# Mutating a nanobody against a Streptomyces YCII-related protein

The target is a YCII-related domain-containing protein from Streptomyces.

Target sequence: MYLVHARLRAPTGQQLPSHTAGFVCCQARDAECLEHVSVHESGDDWVLGLFFTTPTLAEAERNASRLCVRALQAPGPLRGWELIGSGAALIDAPWDVWDS

Starting nanobody, numbered sequentially along the chain: QVQLVETGGGLVQAGGSLRLSCVASGGTSSIGFVGWFRQAPGKERDFVAGIVWSDGTTYYQDSVKGRFTISRDNAKNTVYLQMNSLKPEDTAVYYCKAVLGYGGYSVTAKFVWGRGTLVTVSS

In silico complex, binder last:
Amino acid sequence: MYLVHARLRAPTGQQLPSHTAGFVCCQARDAECLEHVSVHESGDDWVLGLFFTTPTLAEAERNASRLCVRALQAPGPLRGWELIGSGAALIDAPWDVWDS
Amino acid sequence: QVQLVETGGGLVQAGGSLRLSCVASGGTSSIGFVGWFRQAPGKERDFVAGIVWSDGTTYYQDSVKGRFTISRDNAKNTVYLQMNSLKPEDTAVYYCKAVLGYGGYSVTAKFVWGRGTLVTVSS
């Protein structure tokens, strides 16, 4: 299982609604192998944790990128939010070691 | 297990209306979000509209906003998509999707699809 983080910023410092994780799940495609979504506040930003069961990390990163773009473009709680960075996290790595 | 069945598709002339139904059965208390998607020939399956189960918040694709309305009948475990002012570009197979275990800031990606219902809009 691979974890990919996507860091998000609101234009006005708004908070994400609690249903955001479920909305992201709704935007996922079966072939993307998404297993879990978390949404966390981190400093002035919010972070999506996207967990994949893809055979490789490269596939997980590709699927995460496609899902994020789709979820940000969809009419939903992420409309108007900006993706400011994304990347793989190691299993057991703390959130604060992800500097992208 | 949760199962979804779509009904209400058919042939309709441009400017007409249809109402699609998505009837859920089996363990339906776990449903947290229901979305309608559509797939036109040669295209990917696209989000059309969705409803958050807990508070009734709705979302609509821009191309259908003002023409389509999503709603839920709690007693019947049914989600409706009322489609008004239909256009030929609305022609697609329409699918409903239920996200299971939909709760809060942490969600297992567990969902089911219906089998789809064909909507054809003639000019």
């Amino acid at each position: 299982m691979y974890l990919v983080h996507a860091r998000l910023r609101a234009p006005t410092g708004q908070q994400l609604p609690s249903h955001t994780a479920g909305f992201v799940c709704c935007q996922a495609r079966d072939a993307e192998c998404l297993e879990h979504v978390s949404v966390h506040e981190s400093g002035d930003d919010w972070v999506l944790g996207l967990f994949f069961t893809t055979p490789t990390l490269a596939e997980a990163e590709r699927n995460a990128s496609r899902l994020c773009v789709r979820a940000l473009q969809a009419p939903g709680p992420l409309r108007g939010w900006e993706l400011i960075g994304s990347g793989a996290a190691l299993i057991d790595a703390p959130w604060d070691v992800w500097d992208s | 297990q949760v199962q979804l069945v779509e009904t209400g598709g058919g042939l309709v002339q441009a400017g007409g209306s249809l109402r699609l139904s998505c009837v859920a059965s089996g363990g339906t208390s776990s449903i947290g979000f229901v979305g309608w998607f559509r797939q036109a020939p040669g295209k990917e399956r696209d989000f059309v509209a969705g409803i958050v189960w807990s508070d009734g918040t709705t979302y609509y694709q821009d191309s259908v906003k003002g023409r389509f309305t999503i709603s839920r009948d709690n007693a019947k475990n049914t989600v409706y998509l009322q489609m008004n002012s239909l256009k030929p570009e609305d022609t697609a197979v329409y699918y409903c999707k239920a996200v299971l275990g939909y709760g809060g800031y942490s969600v297992t990606a567990k969902f089911v699809w219906g089998r789809g219902t064909l909507v054809t809009v003639s000019s």

All structures and mutation effects here come from computational prediction, not measurement.

## Y59A and V107S

The binder bearing Y59A and V107S is predicted to engage the target far less tightly than the starting design, our first baseline. In CDR2, Y59 hydrogen-bonds to target H19 and rests against the target's P75–G76–P77 loop, whereas alanine only grazes P75. In CDR3, S107 keeps valine's backbone hydrogen bonds but loses target C25. Either loss could contribute.

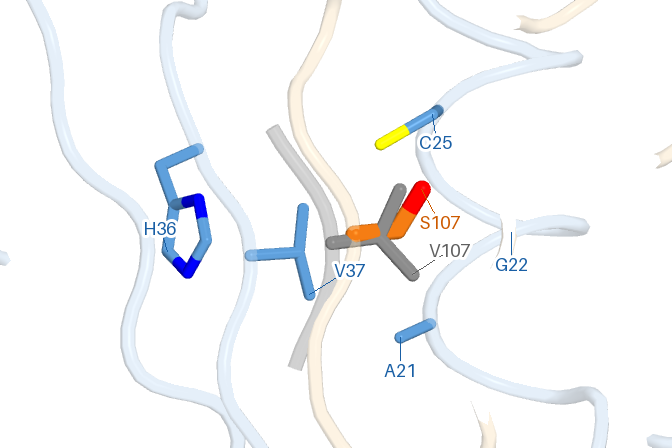
V107S beside target A21, G22, C25, H36 and V37, with the old side chain gray, the new one orange and target residues blue. Only one of the repeated predictions is pictured each time, with dashes for its possible hydrogen bonds; the text follows the consensus of the predictions, so the two can differ.

## S106I

Computed against the baseline, S106I is negative for binding. This CDR3 serine hydrogen-bonds to target H36. Isoleucine has no polar group to do that and leans on target S38 instead, while the binder's neighboring Y105 loses its contacts with target L16 and P17.

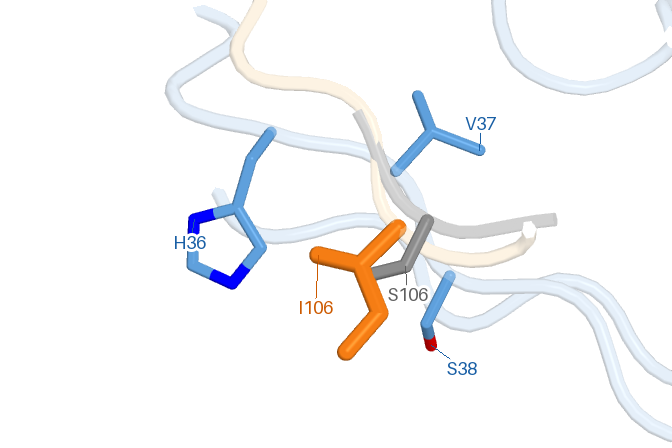
S106I with target H36, V37 and S38.

## F33L

With F33L, binding is expected to increase over the baseline. In CDR1, leucine covers target F23 and C26 just as phenylalanine does, so the contacts don't explain the gain. A smaller, flexible hydrophobic side chain may simply fit this helix better. F33L joins the baseline.

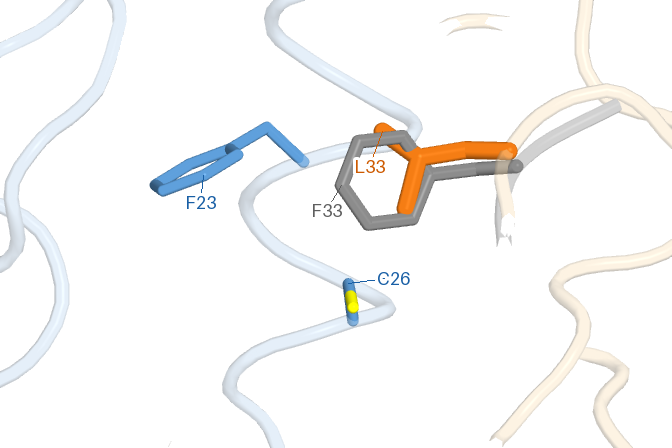
F33L with target F23 and C26.

## T57S and T108Y

The T57S and T108Y variant is predicted to bind less favorably than the baseline. S57 in CDR2 gives up a glancing contact with target H19, while Y108 in CDR3 settles against target H36. Elsewhere, binder L33 loses target F23, and binder Y105 loses target L16 and P17. Those losses may outweigh the new ring's packing.

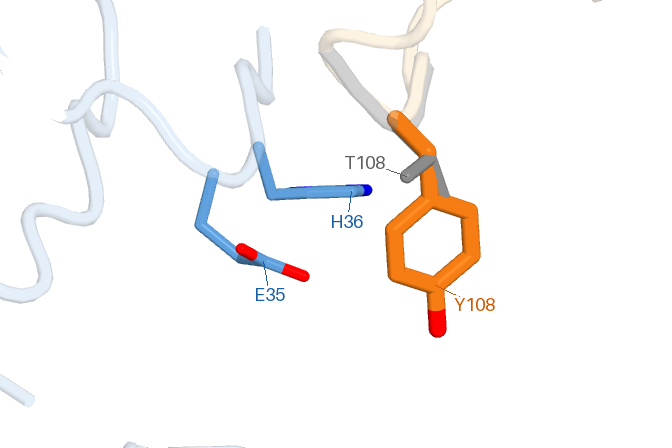
T108Y with target E35 and H36.

## T57I and Y59S

The modelled interface after T57I and Y59S is far less stable. Binder position 57 only brushes target H19 either way. S59 loses tyrosine's hydrogen bond to H19 and its close packing against target F23 and the P75–P77 loop. Serine has a hydroxyl too, but apparently lacks the reach to use it here.

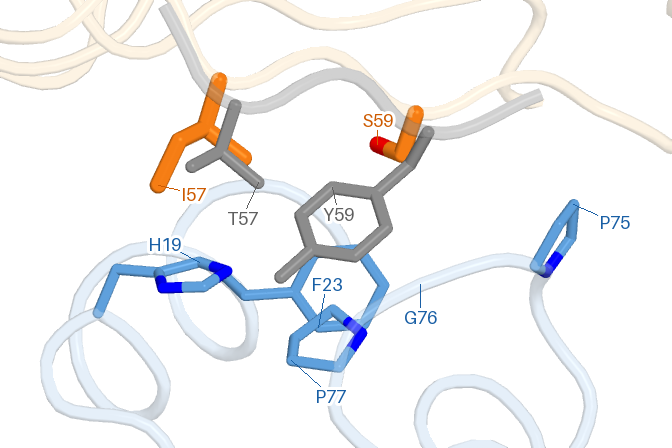
Y59S and T57I with target H19, F23 and P75–P77.

## V52S and Y59V

The binder carrying V52S and Y59V is predicted to hold the target far less tightly than the baseline does. Both CDR2 mutations withdraw from target H19: S52 hardly reaches it, and V59 retains only target G76. A small hydrophobic residue seems a poor substitute for tyrosine, though V52S may share the cost.

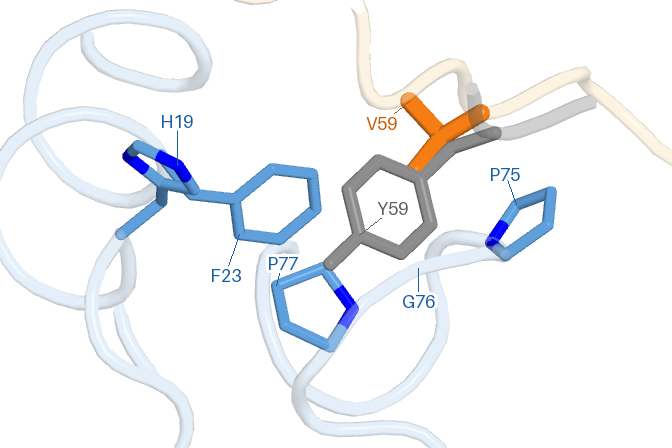
Y59V with target H19, F23 and P75–P77.

## W53L and Y102N

The computed effect of W53L with Y102N is positive for binding. Position 53 in CDR2 has no lasting target contact before or after. In CDR3, N102 gives up tyrosine's packing against target H19 and G22 and its hydrogen bond to the H19 backbone, while binder V99 gains G22. Removing the ring may let the loop settle, but the contacts offer no clear explanation. Both mutations enter the baseline.

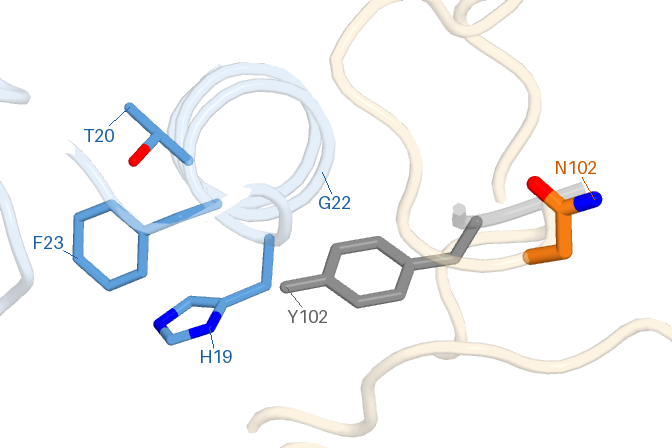
Y102N with target H19, T20, G22 and F23.

## S106Q

With S106Q, binding is expected to stay level with the baseline. Like isoleucine earlier, glutamine trades the hydrogen bond to target H36 for contact with target S38. That bond therefore looks dispensable, and isoleucine's penalty may instead reflect its hydrophobic bulk. The baseline keeps serine.

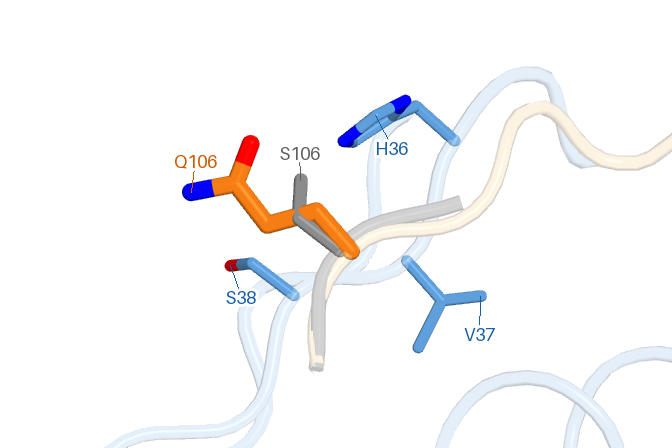
S106Q with target H36, V37 and S38.

## Y59N and G103Q

In the simulated complex, the Y59N and G103Q variant is predicted to bind far less favorably than the baseline. N59 still touches target P75 and G76 but loses H19, F23 and P77. In CDR3, Q103 lies against target H19, and glycine's backbone hydrogen bond to target S18 disappears. Losing Y59 again accompanies a large drop, although the glycine's flexibility could matter too.

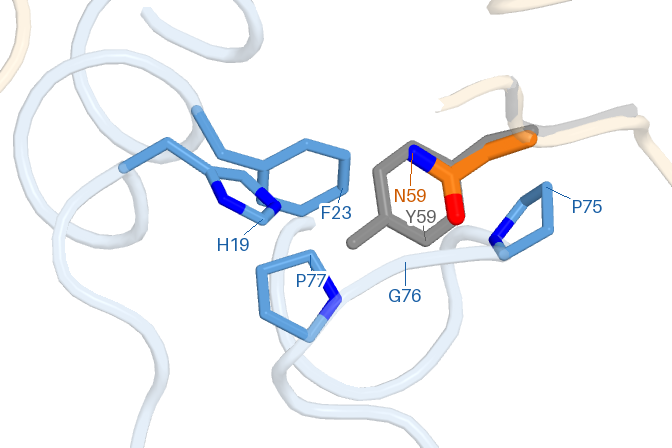
Y59N with target H19, F23 and P75–P77.

## Y105W

After Y105W, the interface is predicted to be about as stable as before. This CDR3 tyrosine nestles among target P17, S18, V39 and W46. Tryptophan preserves those contacts and the backbone pairing with V39, and replaces a hydrogen bond to the target's L16 backbone with packing there. Either large ring seems to serve, and the baseline keeps tyrosine.

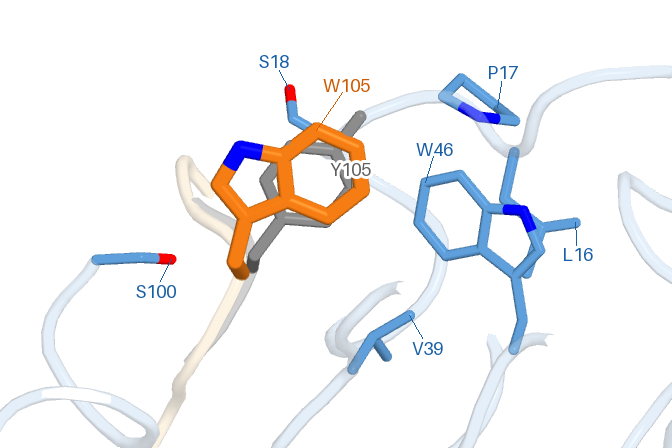
Y105W with target residues including L16, P17, S18, V39 and W46.

## T57L and T108N

The binder bearing T57L and T108N is predicted to engage the target about as tightly as the baseline does. L57 loosens threonine's contact with target H19, while N108 adds a hydrogen bond to target H36. The effects may cancel or both be small. Neither mutation is kept.

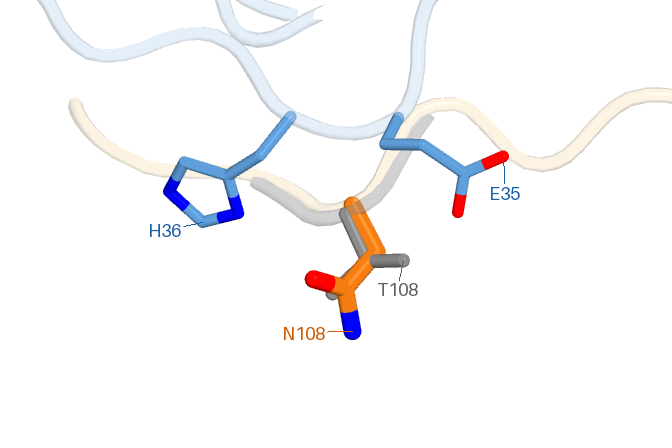
T108N with target E35 and H36.

## V107N and F111M

Computed against the baseline, V107N with F111M comes out positive for binding. N107 keeps the backbone pairing with target V37 and extends its packing from target A21 to G22 and C25. Its backbone hydrogen bond to target H36 goes, but binder T108 now bonds to that histidine.

Further along CDR3, M111 rests on target C25, where phenylalanine lay against D30. Binder W113 loses its hydrogen bond to target D30, as does binder K97 to the C25 backbone. Closer coverage of the helix may more than compensate, though neither mutation can be credited alone. Both join the baseline.

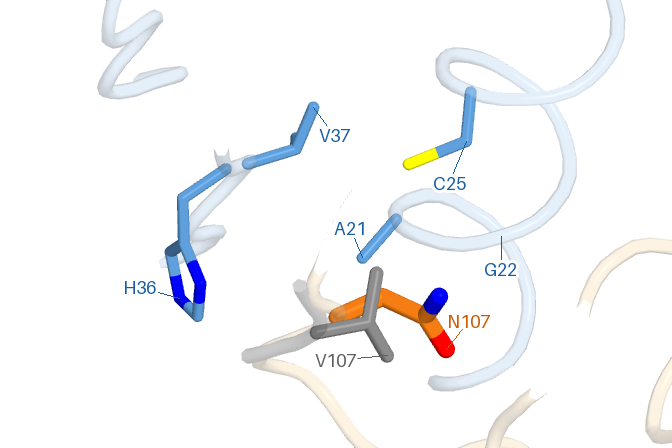
V107N with target A21, G22, C25, H36 and V37.

## V99I and Y105V

Once V99I and Y105V are introduced, binding is expected to fall far below the baseline. In CDR3, I99 keeps target C26 and swaps G22 for C25. V105 only skims target V39, losing the backbone pairing and all the ring's packing. Since tryptophan is tolerated here, the missing aromatic surface is the likelier cause.

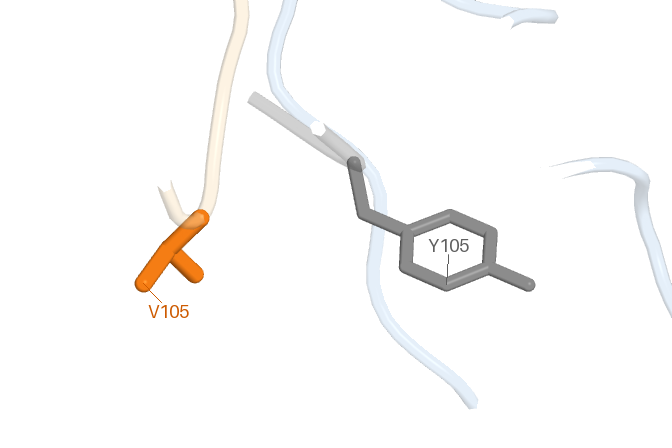
Y105V, with the old binder laid onto the new pose and no target residue close enough to draw.

## G104D and N107K

From simulations, the G104D and N107K variant is expected to bind far less favorably than the baseline. D104 loses glycine's light contact with target S18 and A21. K107 loses the helix packing and the pairing with target V37, making only a backbone hydrogen bond to target H36. Binder G103 also lets go of target S18 and H19. This stretch of CDR3 may lie too close to the target for larger, charged residues.

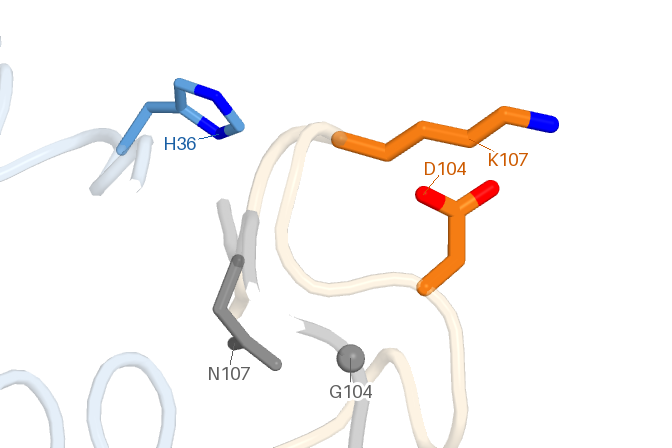
N107K and G104D with target H36, the old binder laid onto the new pose.

## K97T

The modelled interface after K97T is less stable. From the base of CDR3, lysine hydrogen-bonds to the target backbone at C26 and A28, where a helix ends. Exposed carbonyls at such a site suit a positively charged amine. Threonine makes no lasting contact, probably because it is too short.

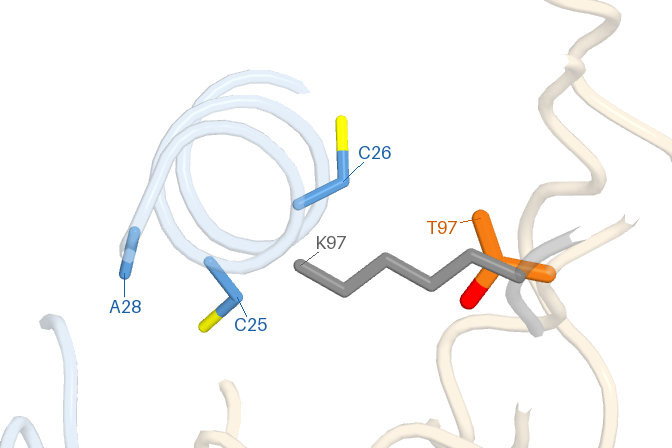
K97T with target C25, C26 and A28.

## S106T

The binder with S106T is predicted to hold the target about as tightly as the baseline does. Threonine also exchanges the bond to target H36 for contact with target S38, supporting the idea that this position accepts several polar residues. Serine stays.

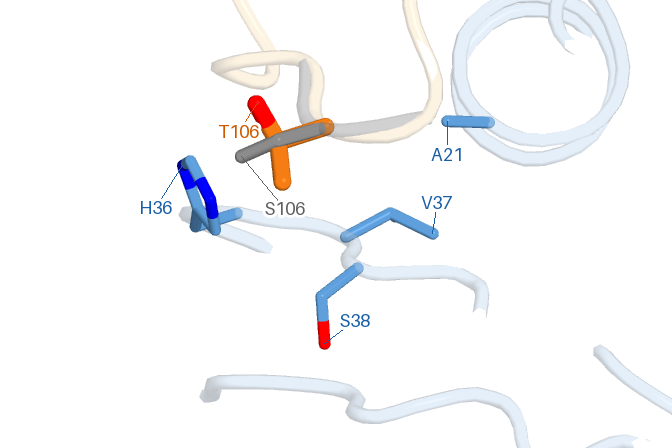
S106T with target A21, H36, V37 and S38.

## T57I

The computed effect of T57I alone is flat for binding, so it is not kept. Isoleucine sits against target H19 much as threonine does. Although the baseline has since changed, this points to Y59S as the source of the large drop when the two were paired.

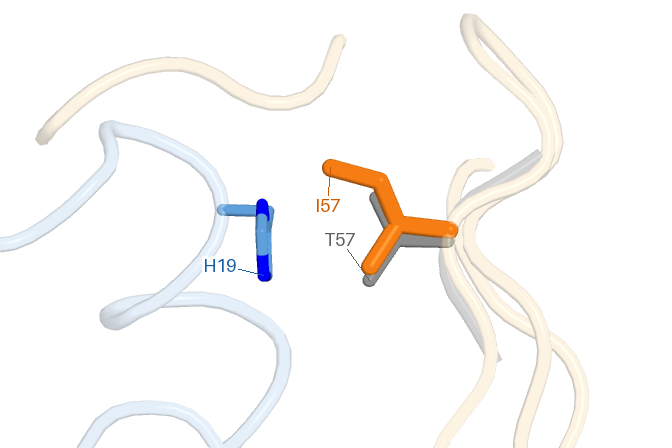
T57I with target H19.

## The final design

The best design carries F33L, W53L, Y102N, V107N and F111M. It is predicted to bind far better than the start, with a confidently modelled interface.

Final sequence: QVQLVETGGGLVQAGGSLRLSCVASGGTSSIGLVGWFRQAPGKERDFVAGIVLSDGTTYYQDSVKGRFTISRDNAKNTVYLQMNSLKPEDTAVYYCKAVLGNGGYSNTAKMVWGRGTLVTVSS

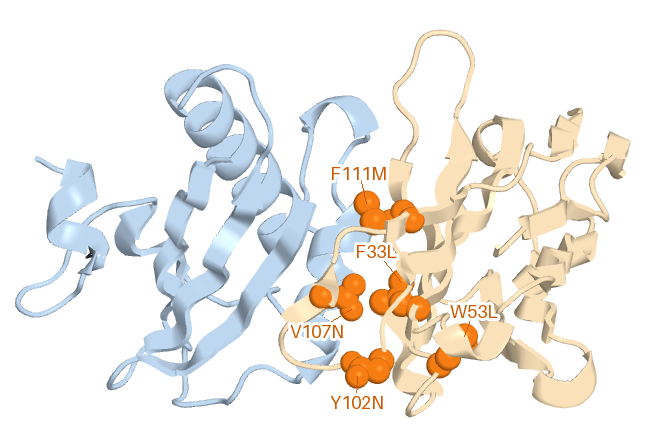
The final complex, with the target pale blue, the binder pale orange and side chains that differ from the start as orange spheres.

## What this target wants from a binder

The predictions favor large aromatic anchors at binder positions 59 and 105. Y59 bridges the target's H19 and F23 to its P75–P77 loop, while tyrosine or tryptophan at 105 covers target P17, S18, V39 and W46. They also favor a long lysine at 97 reaching the helix end, and a CDR3 backbone that pairs through 105, 107 and 109 with target V39, V37 and E35.

Against the target's A21–C26 helix, the preferred designs use medium-sized side chains: leucine at 33, and asparagine at 107 together with methionine at 111. Rings at 53 and 102 appear unnecessary, and position 57 accepts threonine or isoleucine.

The predictions argue against shrinking the anchors, shortening K97 or putting isoleucine at 106, where polar residues are tolerated. The charged combination of D104 and K107 is also one to avoid.